Student: How does a small binder cover a mostly helical surface where aromatic and aliphatic side chains lie beside charged ones? That is the problem posed by this site on a MarR family transcriptional regulator.

The target is: MSGSSSGTGGDKTEAKTRAEAPKERTDAVERLTAAGRENSAATVMFHSAVAARQGLSATESKTLDLLERGGPLTAKELAARTELAPASVTGLVDRLEGKGFVRRVKHPTDKRRVLIEIRREKLADLAAVFEDWKREVDELCEEFTVAELETVIRFFQGATERQRRATARLAE

The starting minibinder, of 63 residues, is: PNIPVDYMGLMLRMIRPDAGEIIDDYFREMEGLAQSPEDLDFVESQHDLMKRLLREYRRRKAQ

Predicted starting complex, target first:
């Protein structure tokens, strides 16, 4: 926080100080803008990493939901529930297994049968990353007063509104 | 995919009792941004992901 050295009296010293204040503001705006660009890039990179980690088709994602909610299933049961041909289910399961989302296990009472089971560990790892994110945001916000947080909120809201208007103009 | 998903913002709200409704409403709005069947596929898959993550989050908290 600067500004403690300016804004006194109306003599030549004050006028010289006032002329230097525009540079302080220009420098602060440049640092703010640079920080905003870096934050946008970091946000894009994180969201891209989440999307890439879950690079699944809608059918693959629905299959994981079935396994997560209903427990392990055979390929035949998956085919019935997804309404896919058996060859398509084999390919689907191979892709999910190769991506680390499922595993094949032997049926507990008939070892000739194979069940497809979700690997809960992979989902738990992602959930942990998001829990860590919540903690990081809380810790960061604790470094600021409420008044400072309100100032940051006001800036982001104004910037967002202006960006949305610019985006709308490009879509015309 | 052309649809940006706010994973960070959604995660911050998973602690809320109404997180399921928040996620559902969010992805309903994202469907409105879809311009292709591929966009809709992506939105649906990410909606499913966020719902699975919410269930996993709640399961871990219940431990």
């Amino acid at each position: 926080m600067s500004g403690s050295s300016s804004g006194t009296g109306g003599d030549k010293t004050e006028a010289k100080t006032r002329a230097e204040a525009p540079k302080e503001r220009t420098d602060a705006v440049e640092r703010l803008t640079a920080a905003g660009r870096e934050n946008s890039a970091a946000t894009v990179m994180f969201h891209s990493a989440v999307a890439a980690r879950q690079g699944l088709s809608a059918t693959e994602s629905k299959t994981l939901d079935l396994l997560e909610r209903g427990g392990p299933l055979t390929a035949k049961e998956l085919a019935a529930r997804t309404e896919l041909a058996p060859a398509s289910v084999t390919g689907l399961v191979d892709r999910l297994e190769g991506k680390g989302f499922v595993r094949r296990v032997k049926h507990p009472t008939d070892k000739r049968r194979v069940l497809i089971e979700i690997r809960r560990e992979k989902l738990a790892d992602l959930a942990a990353v998001f829990e860590d994110w919540k903690r990081e945001v809380d810790e960061l916000c604790e470094e600021f007063t409420v008044a400072e947080l309100e100032t940051v909120i006001r800036f982001f809201q104004g910037a967002t509104e202006r960006q949305r208007r610019a985006t709308a103009r490009l879509a015309e | 995919p052309n649809i940006p998903v706010d994973y960070m913002g959604l995660m911050l709200r998973m602690i809320r009792p109404d997180a399921g409704e928040i996620i559902d409403d969010y992805f309903r709005e994202m469907e409105g941004l879809a311009q292709s069947p591929e966009d809709l596929d992506f939105v649906e898959s990410q909606h499913d992901l966020m719902k699975r993550l919410l269930r996993e989050y709640r399961r871990r908290k219940a431990q």

Tutor: It has to bury oily surface while leaving charges with partners or water. Initially, its helix 1 lies against the target's Phe46, His47, Phe130 and Trp133, while its helix 3 runs past the target's Ser61, Glu68 and Leu123. All structures and binding effects here are computed, not measured.

Student: Does R60K improve the binder's predicted affinity?

Tutor: No, predicted affinity drops. Lysine keeps the salt bridge that Arg60, on binder helix 3, makes with the target's Glu131. Elsewhere, binder Ser45 loses its hydrogen bond to target Ser61, and binder Arg55 packs less against target Glu68. The local contact alone doesn't explain the drop.

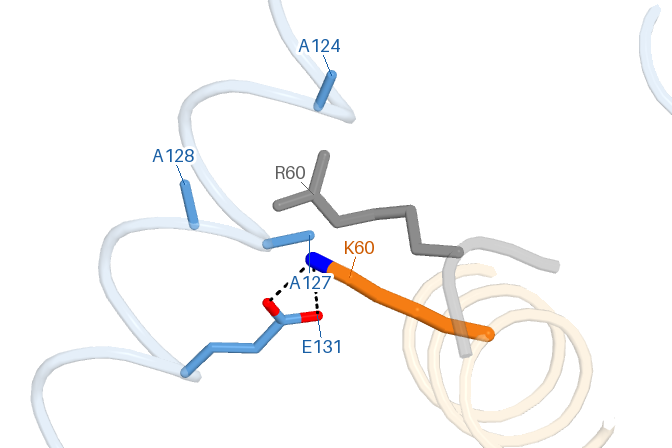
R60K, with the old side chain gray, the new one orange, and target Ala124, Ala127, Ala128 and Glu131 blue. Throughout, dashed lines are the polar contacts of just the one model drawn; the description keeps to bonds found in a majority of the models.

Student: What does D6L do to the strength of the complex?

Tutor: It greatly weakens the modelled complex. The binder's Asp6 sits in a loop and only grazes target His47. With leucine there is no reliable placement of the binder, so contacts cannot tell us why.

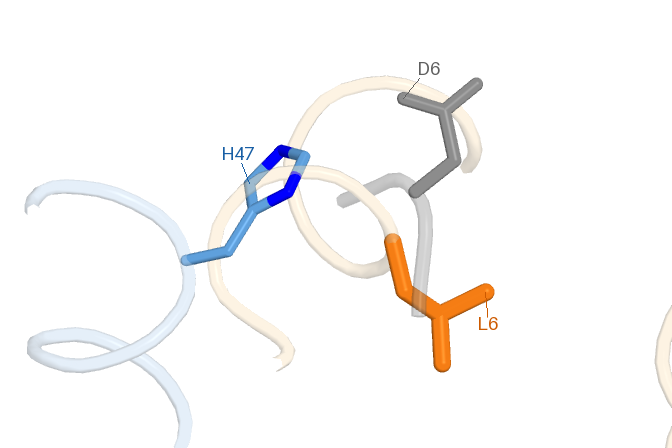
D6L, overlaid on the earlier pose, beside target His47.

Student: Predict the consequence of S45A for target engagement.

Tutor: Probably no change. Ser45, on binder helix 3, gives up its hydrogen bond to target Ser61, and alanine just brushes that residue and its neighbors. Binder Gln46 gains a hydrogen bond to the backbone of target Leu56, which may help compensate. The starting design stays.

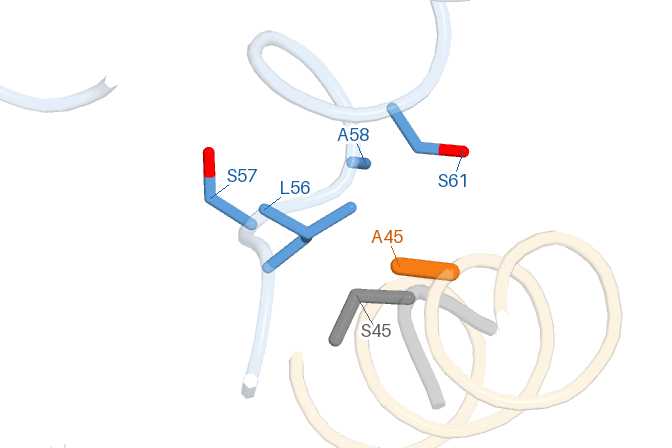
S45A beside target Leu56, Ser57, Ala58 and Ser61.

Student: Tell me whether the R52Y mutant gains or loses affinity.

Tutor: It is predicted to lose affinity. Arg52, on binder helix 3, hydrogen-bonds to target Ser61 and lies against Leu64, Glu68 and Leu123. The mutant has no dependable pose; perhaps a rigid ring cannot follow arginine's flexible path.

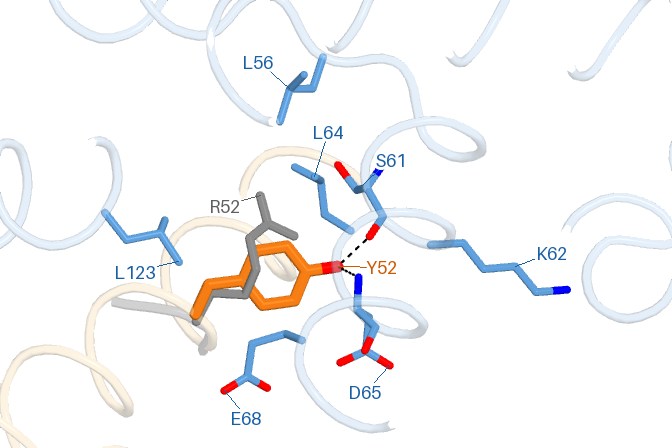
R52Y amid target Ser61, Leu64, Asp65, Glu68 and Leu123.

Student: Relative to the best design so far, would M8Y be expected to raise or lower binding?

Tutor: Lower it, most likely. On binder helix 1, tyrosine keeps methionine's contacts with target Phe46, His47 and Trp133 and adds Thr43. However, binder Leu53 loses its packing against target Leu123 and Ala127, suggesting that extra bulk here unsettles helix 3.

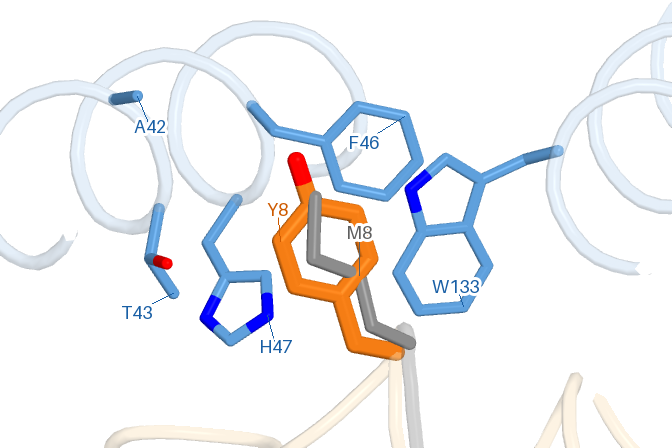
M8Y beside target Thr43, Phe46, His47 and Trp133.

Student: Does R52W improve affinity?

Tutor: No, computed affinity drops. Tryptophan still rests on target Leu64 and Leu123 and hydrogen-bonds to Asp65, but lacks arginine's hydrogen bonding to Ser61 and contact with Glu68. The large ring apparently fits without replacing what arginine offers.

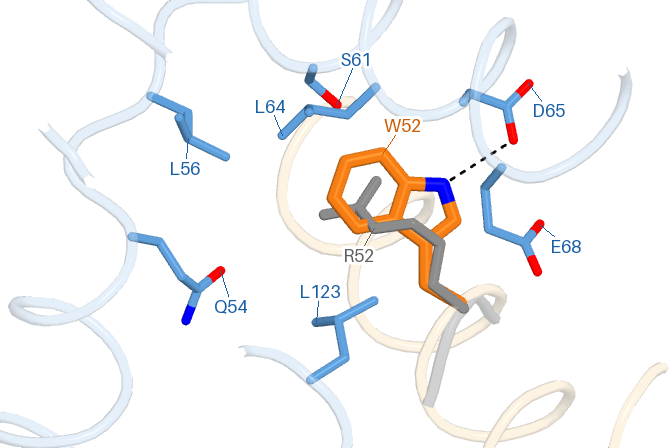
R52W amid target Leu56, Ser61, Leu64, Asp65, Glu68 and Leu123.

Student: What does L53Y+Y57H do to the strength of the complex?

Tutor: It weakens it sharply in the prediction. On binder helix 3, Leu53 nestles among target Leu123, Leu126, Ala127 and Phe130, while Tyr57 leans on target Glu131. No trustworthy pose emerges for the mutant. Crowding at position 53 is plausible, but either substitution could be responsible.

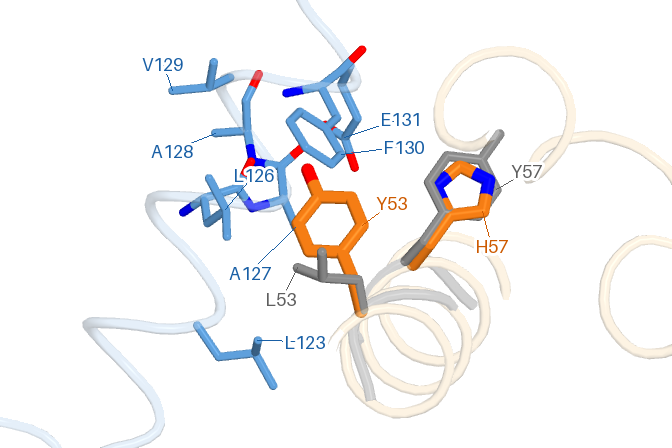
L53Y+Y57H, overlaid on the earlier pose, near target Leu123, Leu126, Ala127, Phe130 and Glu131.

Student: Predict the consequence of E56Y+R60H for engagement.

Tutor: Probably stronger engagement, making this the best design so far. Binder helix 3 gives up the salt bridges from Glu56 to target Arg120 and from Arg60 to target Glu131. Tyr56 now covers target Ala124 and Ala127, while His60 finds no lasting partner. Covering small nonpolar side chains may be worth more than exposed ion pairs, though this mutant cannot separate the substitutions. Both carry forward.

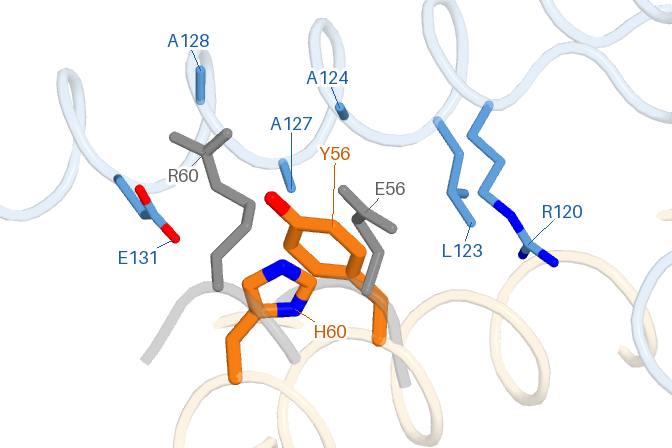
E56Y+R60H near target Arg120, Ala124, Ala127 and Glu131.

Student: Does the R52Q mutant of that design gain or lose affinity?

Tutor: It loses a great deal of predicted affinity. Glutamine keeps the contact with target Leu64 and hydrogen-bonds to the Ser61 backbone, but no longer reaches Glu68. Together with the aromatic replacements, this suggests that a long, positive side chain suits this acidic neighborhood.

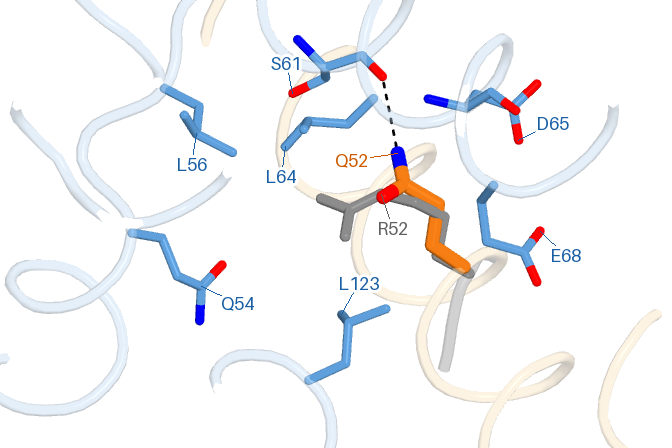
R52Q amid target Ser61, Leu64, Asp65 and Glu68.

Student: Would Y7V be expected to raise or lower binding?

Tutor: Lower it, most likely by a lot. Tyr7, on binder helix 1, spans target His47, Val50 and Phe130. The mutant cannot be placed with confidence; valine is presumably too short to bridge that surface, and its branching is less suited to a helix.

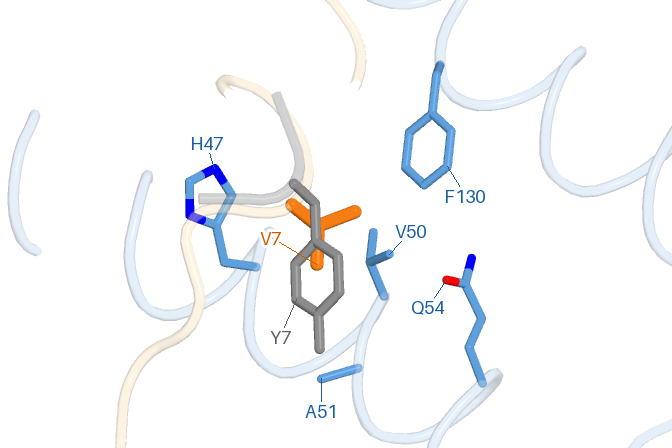
Y7V near target His47, Val50, Ala51 and Phe130.

Student: Does P1K+S45D improve affinity?

Tutor: No, predicted affinity falls steeply, and the binding pose becomes uncertain. The binder's terminal Pro1 hardly meets target Ala51, whereas its Ser45 hydrogen-bonds to target Ser61 and the Leu56 backbone. Burying a carboxylate there could be costly, but the lysine's effect is not isolated.

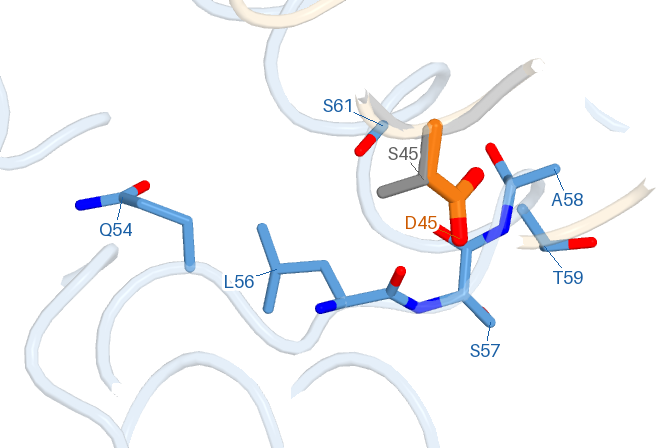
S45D, overlaid on the earlier pose, near target Leu56, Ser57, Ala58 and Ser61.

Student: What does M11Y do to the strength of the complex?

Tutor: It strengthens the modelled complex. Met11, on binder helix 1, touches target Phe130. Tyrosine preserves that contact, extends along target Glu131 and hydrogen-bonds to it. A ring with a polar tip seems well matched to this boundary between oily and charged surface. Tyr11 joins the best design so far.

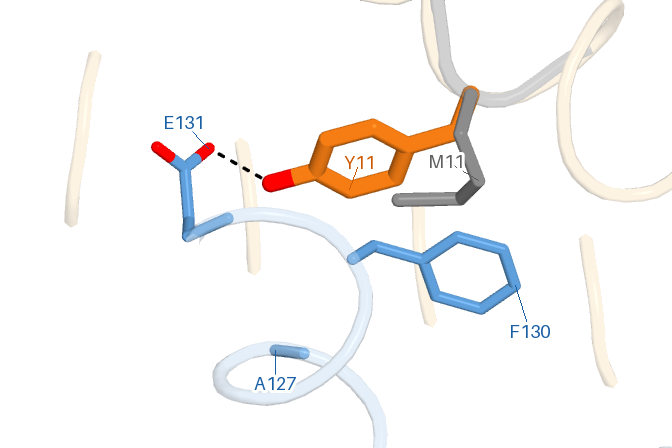
M11Y beside target Ala127, Phe130 and Glu131.

Student: Predict the consequence of L53V+R55H for engagement.

Tutor: Probably no change. Val53 still occupies the hydrophobic patch at target Ala127 and Phe130, while His55, also on helix 3, loses arginine's salt bridges to target Asp65 and Glu68. Relief of repulsion from target Arg69 might offset that, but the whole binder shifts, blurring the individual effects. Neither substitution is kept.

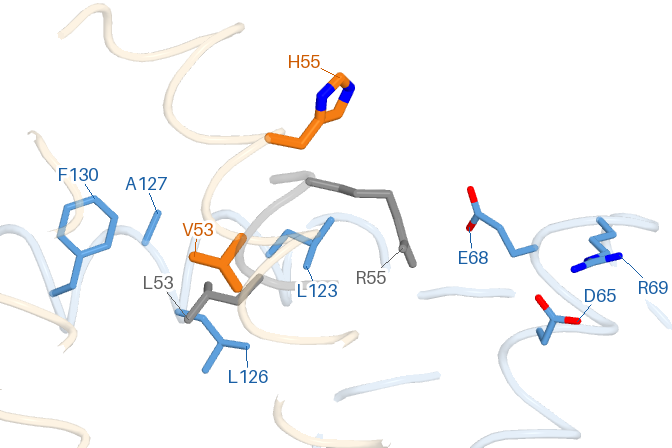
L53V+R55H near target Asp65, Glu68, Arg69, Leu126, Ala127 and Phe130.

Student: Tell me whether the S45T mutant gains or loses affinity.

Tutor: It loses affinity in the prediction. Threonine presses against target Ala58 and Ser61 without serine's hydrogen bonds to Leu56 and Ser61, and binder Asp41 loses its bond to the target's Ala58 backbone. Since alanine is tolerated in the starting design, size may matter more here than the hydroxyl.

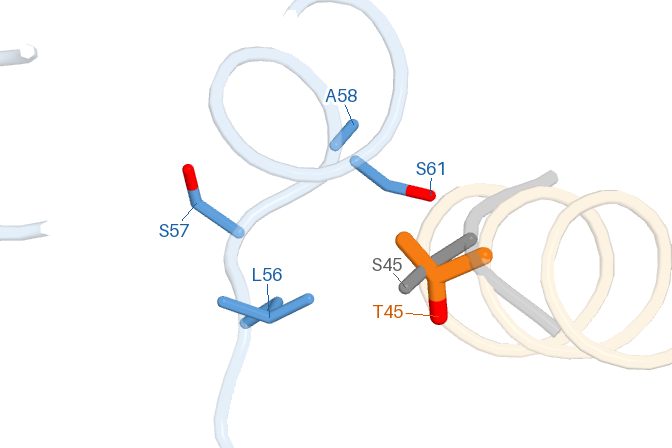
S45T beside target Leu56, Ser57, Ala58 and Ser61.

Student: Relative to the best design so far, would H60R raise or lower binding?

Tutor: Neither; binding is expected to stay level, so His60 remains. Neither residue holds a steady contact with the target in this background. That points to Tyr56 as the likelier source of the gain from E56Y+R60H.

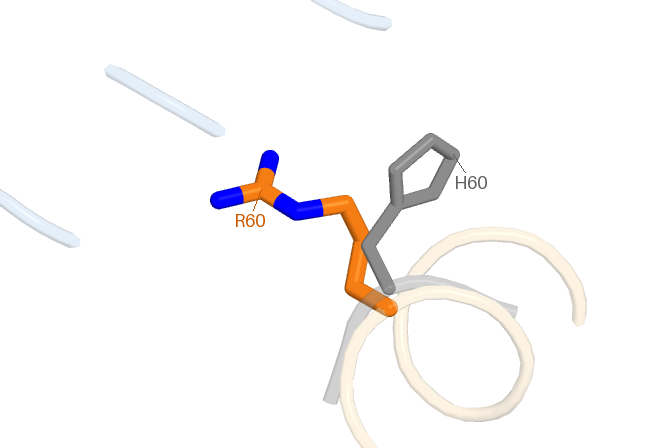
H60R, with no target residue close enough to be drawn.

Student: Does L49Q improve affinity?

Tutor: No, computed affinity drops heavily. Leu49, on binder helix 3, contacts target Gln54 and Leu126, and glutamine retains only Gln54. Binder Phe42 also slips off target Ala51. A polar amide is probably a poor occupant of this partly hydrophobic spot.

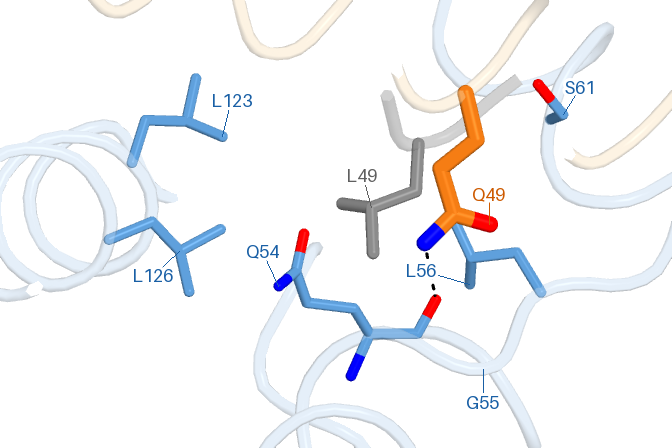
L49Q near target Gln54, Leu56, Leu123 and Leu126.

Student: What does Y7F do to the strength of the complex?

Tutor: Nothing notable is predicted, and Tyr7 stays. Phenylalanine covers the same target residues, His47, Val50 and Phe130. Set beside the valine result, this implies that the ring matters and the hydroxyl is dispensable.

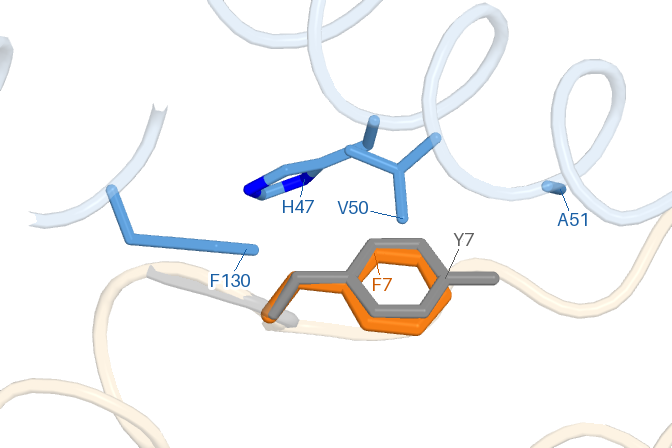
Y7F near target His47, Val50, Ala51 and Phe130.

Student: Predict the consequence of D48F for engagement.

Tutor: Probably stronger engagement, and the substitution is kept. Asp48, on binder helix 3, rests only on target Ser61, whereas phenylalanine spreads across Ser61, Lys62 and Asp65. Even charged side chains offer carbon surface for a ring to cover, and removing a negative charge near target Asp65 may also help.

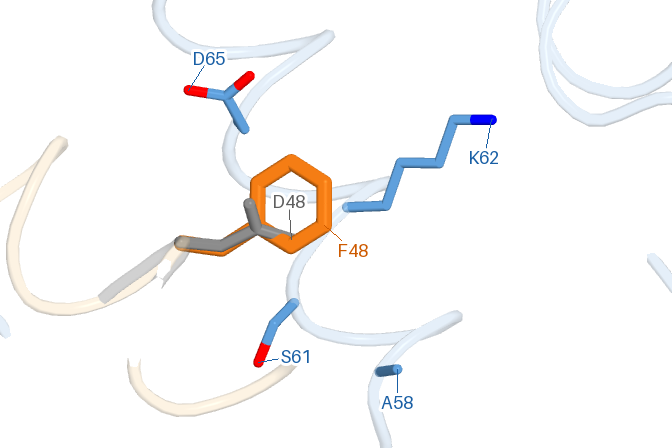
D48F beside target Ala58, Ser61, Lys62 and Asp65.

Student: Which design is best overall?

Tutor: The one carrying M11Y+D48F+E56Y+R60H, which is predicted to bind far better than the start, with a confidently modelled interface.

Its sequence is: PNIPVDYMGLYLRMIRPDAGEIIDDYFREMEGLAQSPEDLDFVESQHFLMKRLLRYYRRHKAQ

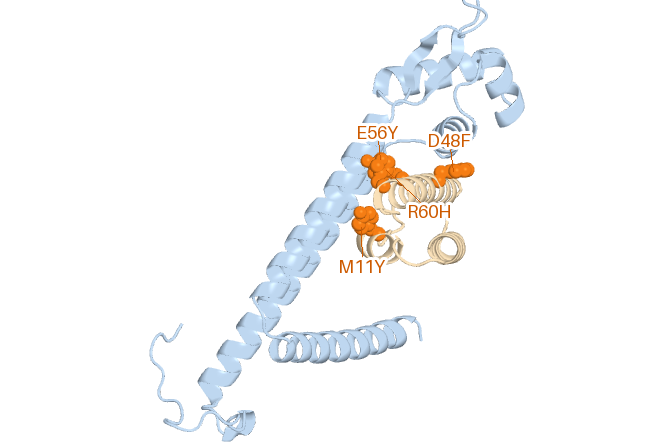
The final complex, with the target pale blue, the binder pale orange, and the side chains changed by M11Y+D48F+E56Y+R60H as orange spheres.

Student: What does this target want from a binder?

Tutor: The predictions favor a hydrophobic center extended by aromatic rings. On binder helix 1, that means tyrosine or phenylalanine at 7, methionine rather than tyrosine at 8, and tyrosine at 11 to reach target Phe130 and Glu131.

On binder helix 3, they favor a small residue at 45, leucine at 49 and probably an aliphatic residue at 53. Phenylalanine suits 48, and tyrosine appears to suit 56, over the target's alanines. Arginine is preferred at 52, where it ends up paired with target Glu68, while the salt bridges from binder positions 55, 56 and 60 look negotiable.

They disfavor shrinking the binder's ring at 7, enlarging 45, making 49 polar, or exchanging Arg52 for a ring or an amide. Leucine in place of the binder's Asp6 also fares badly, so a residue that scarcely meets the target is not automatically free to change.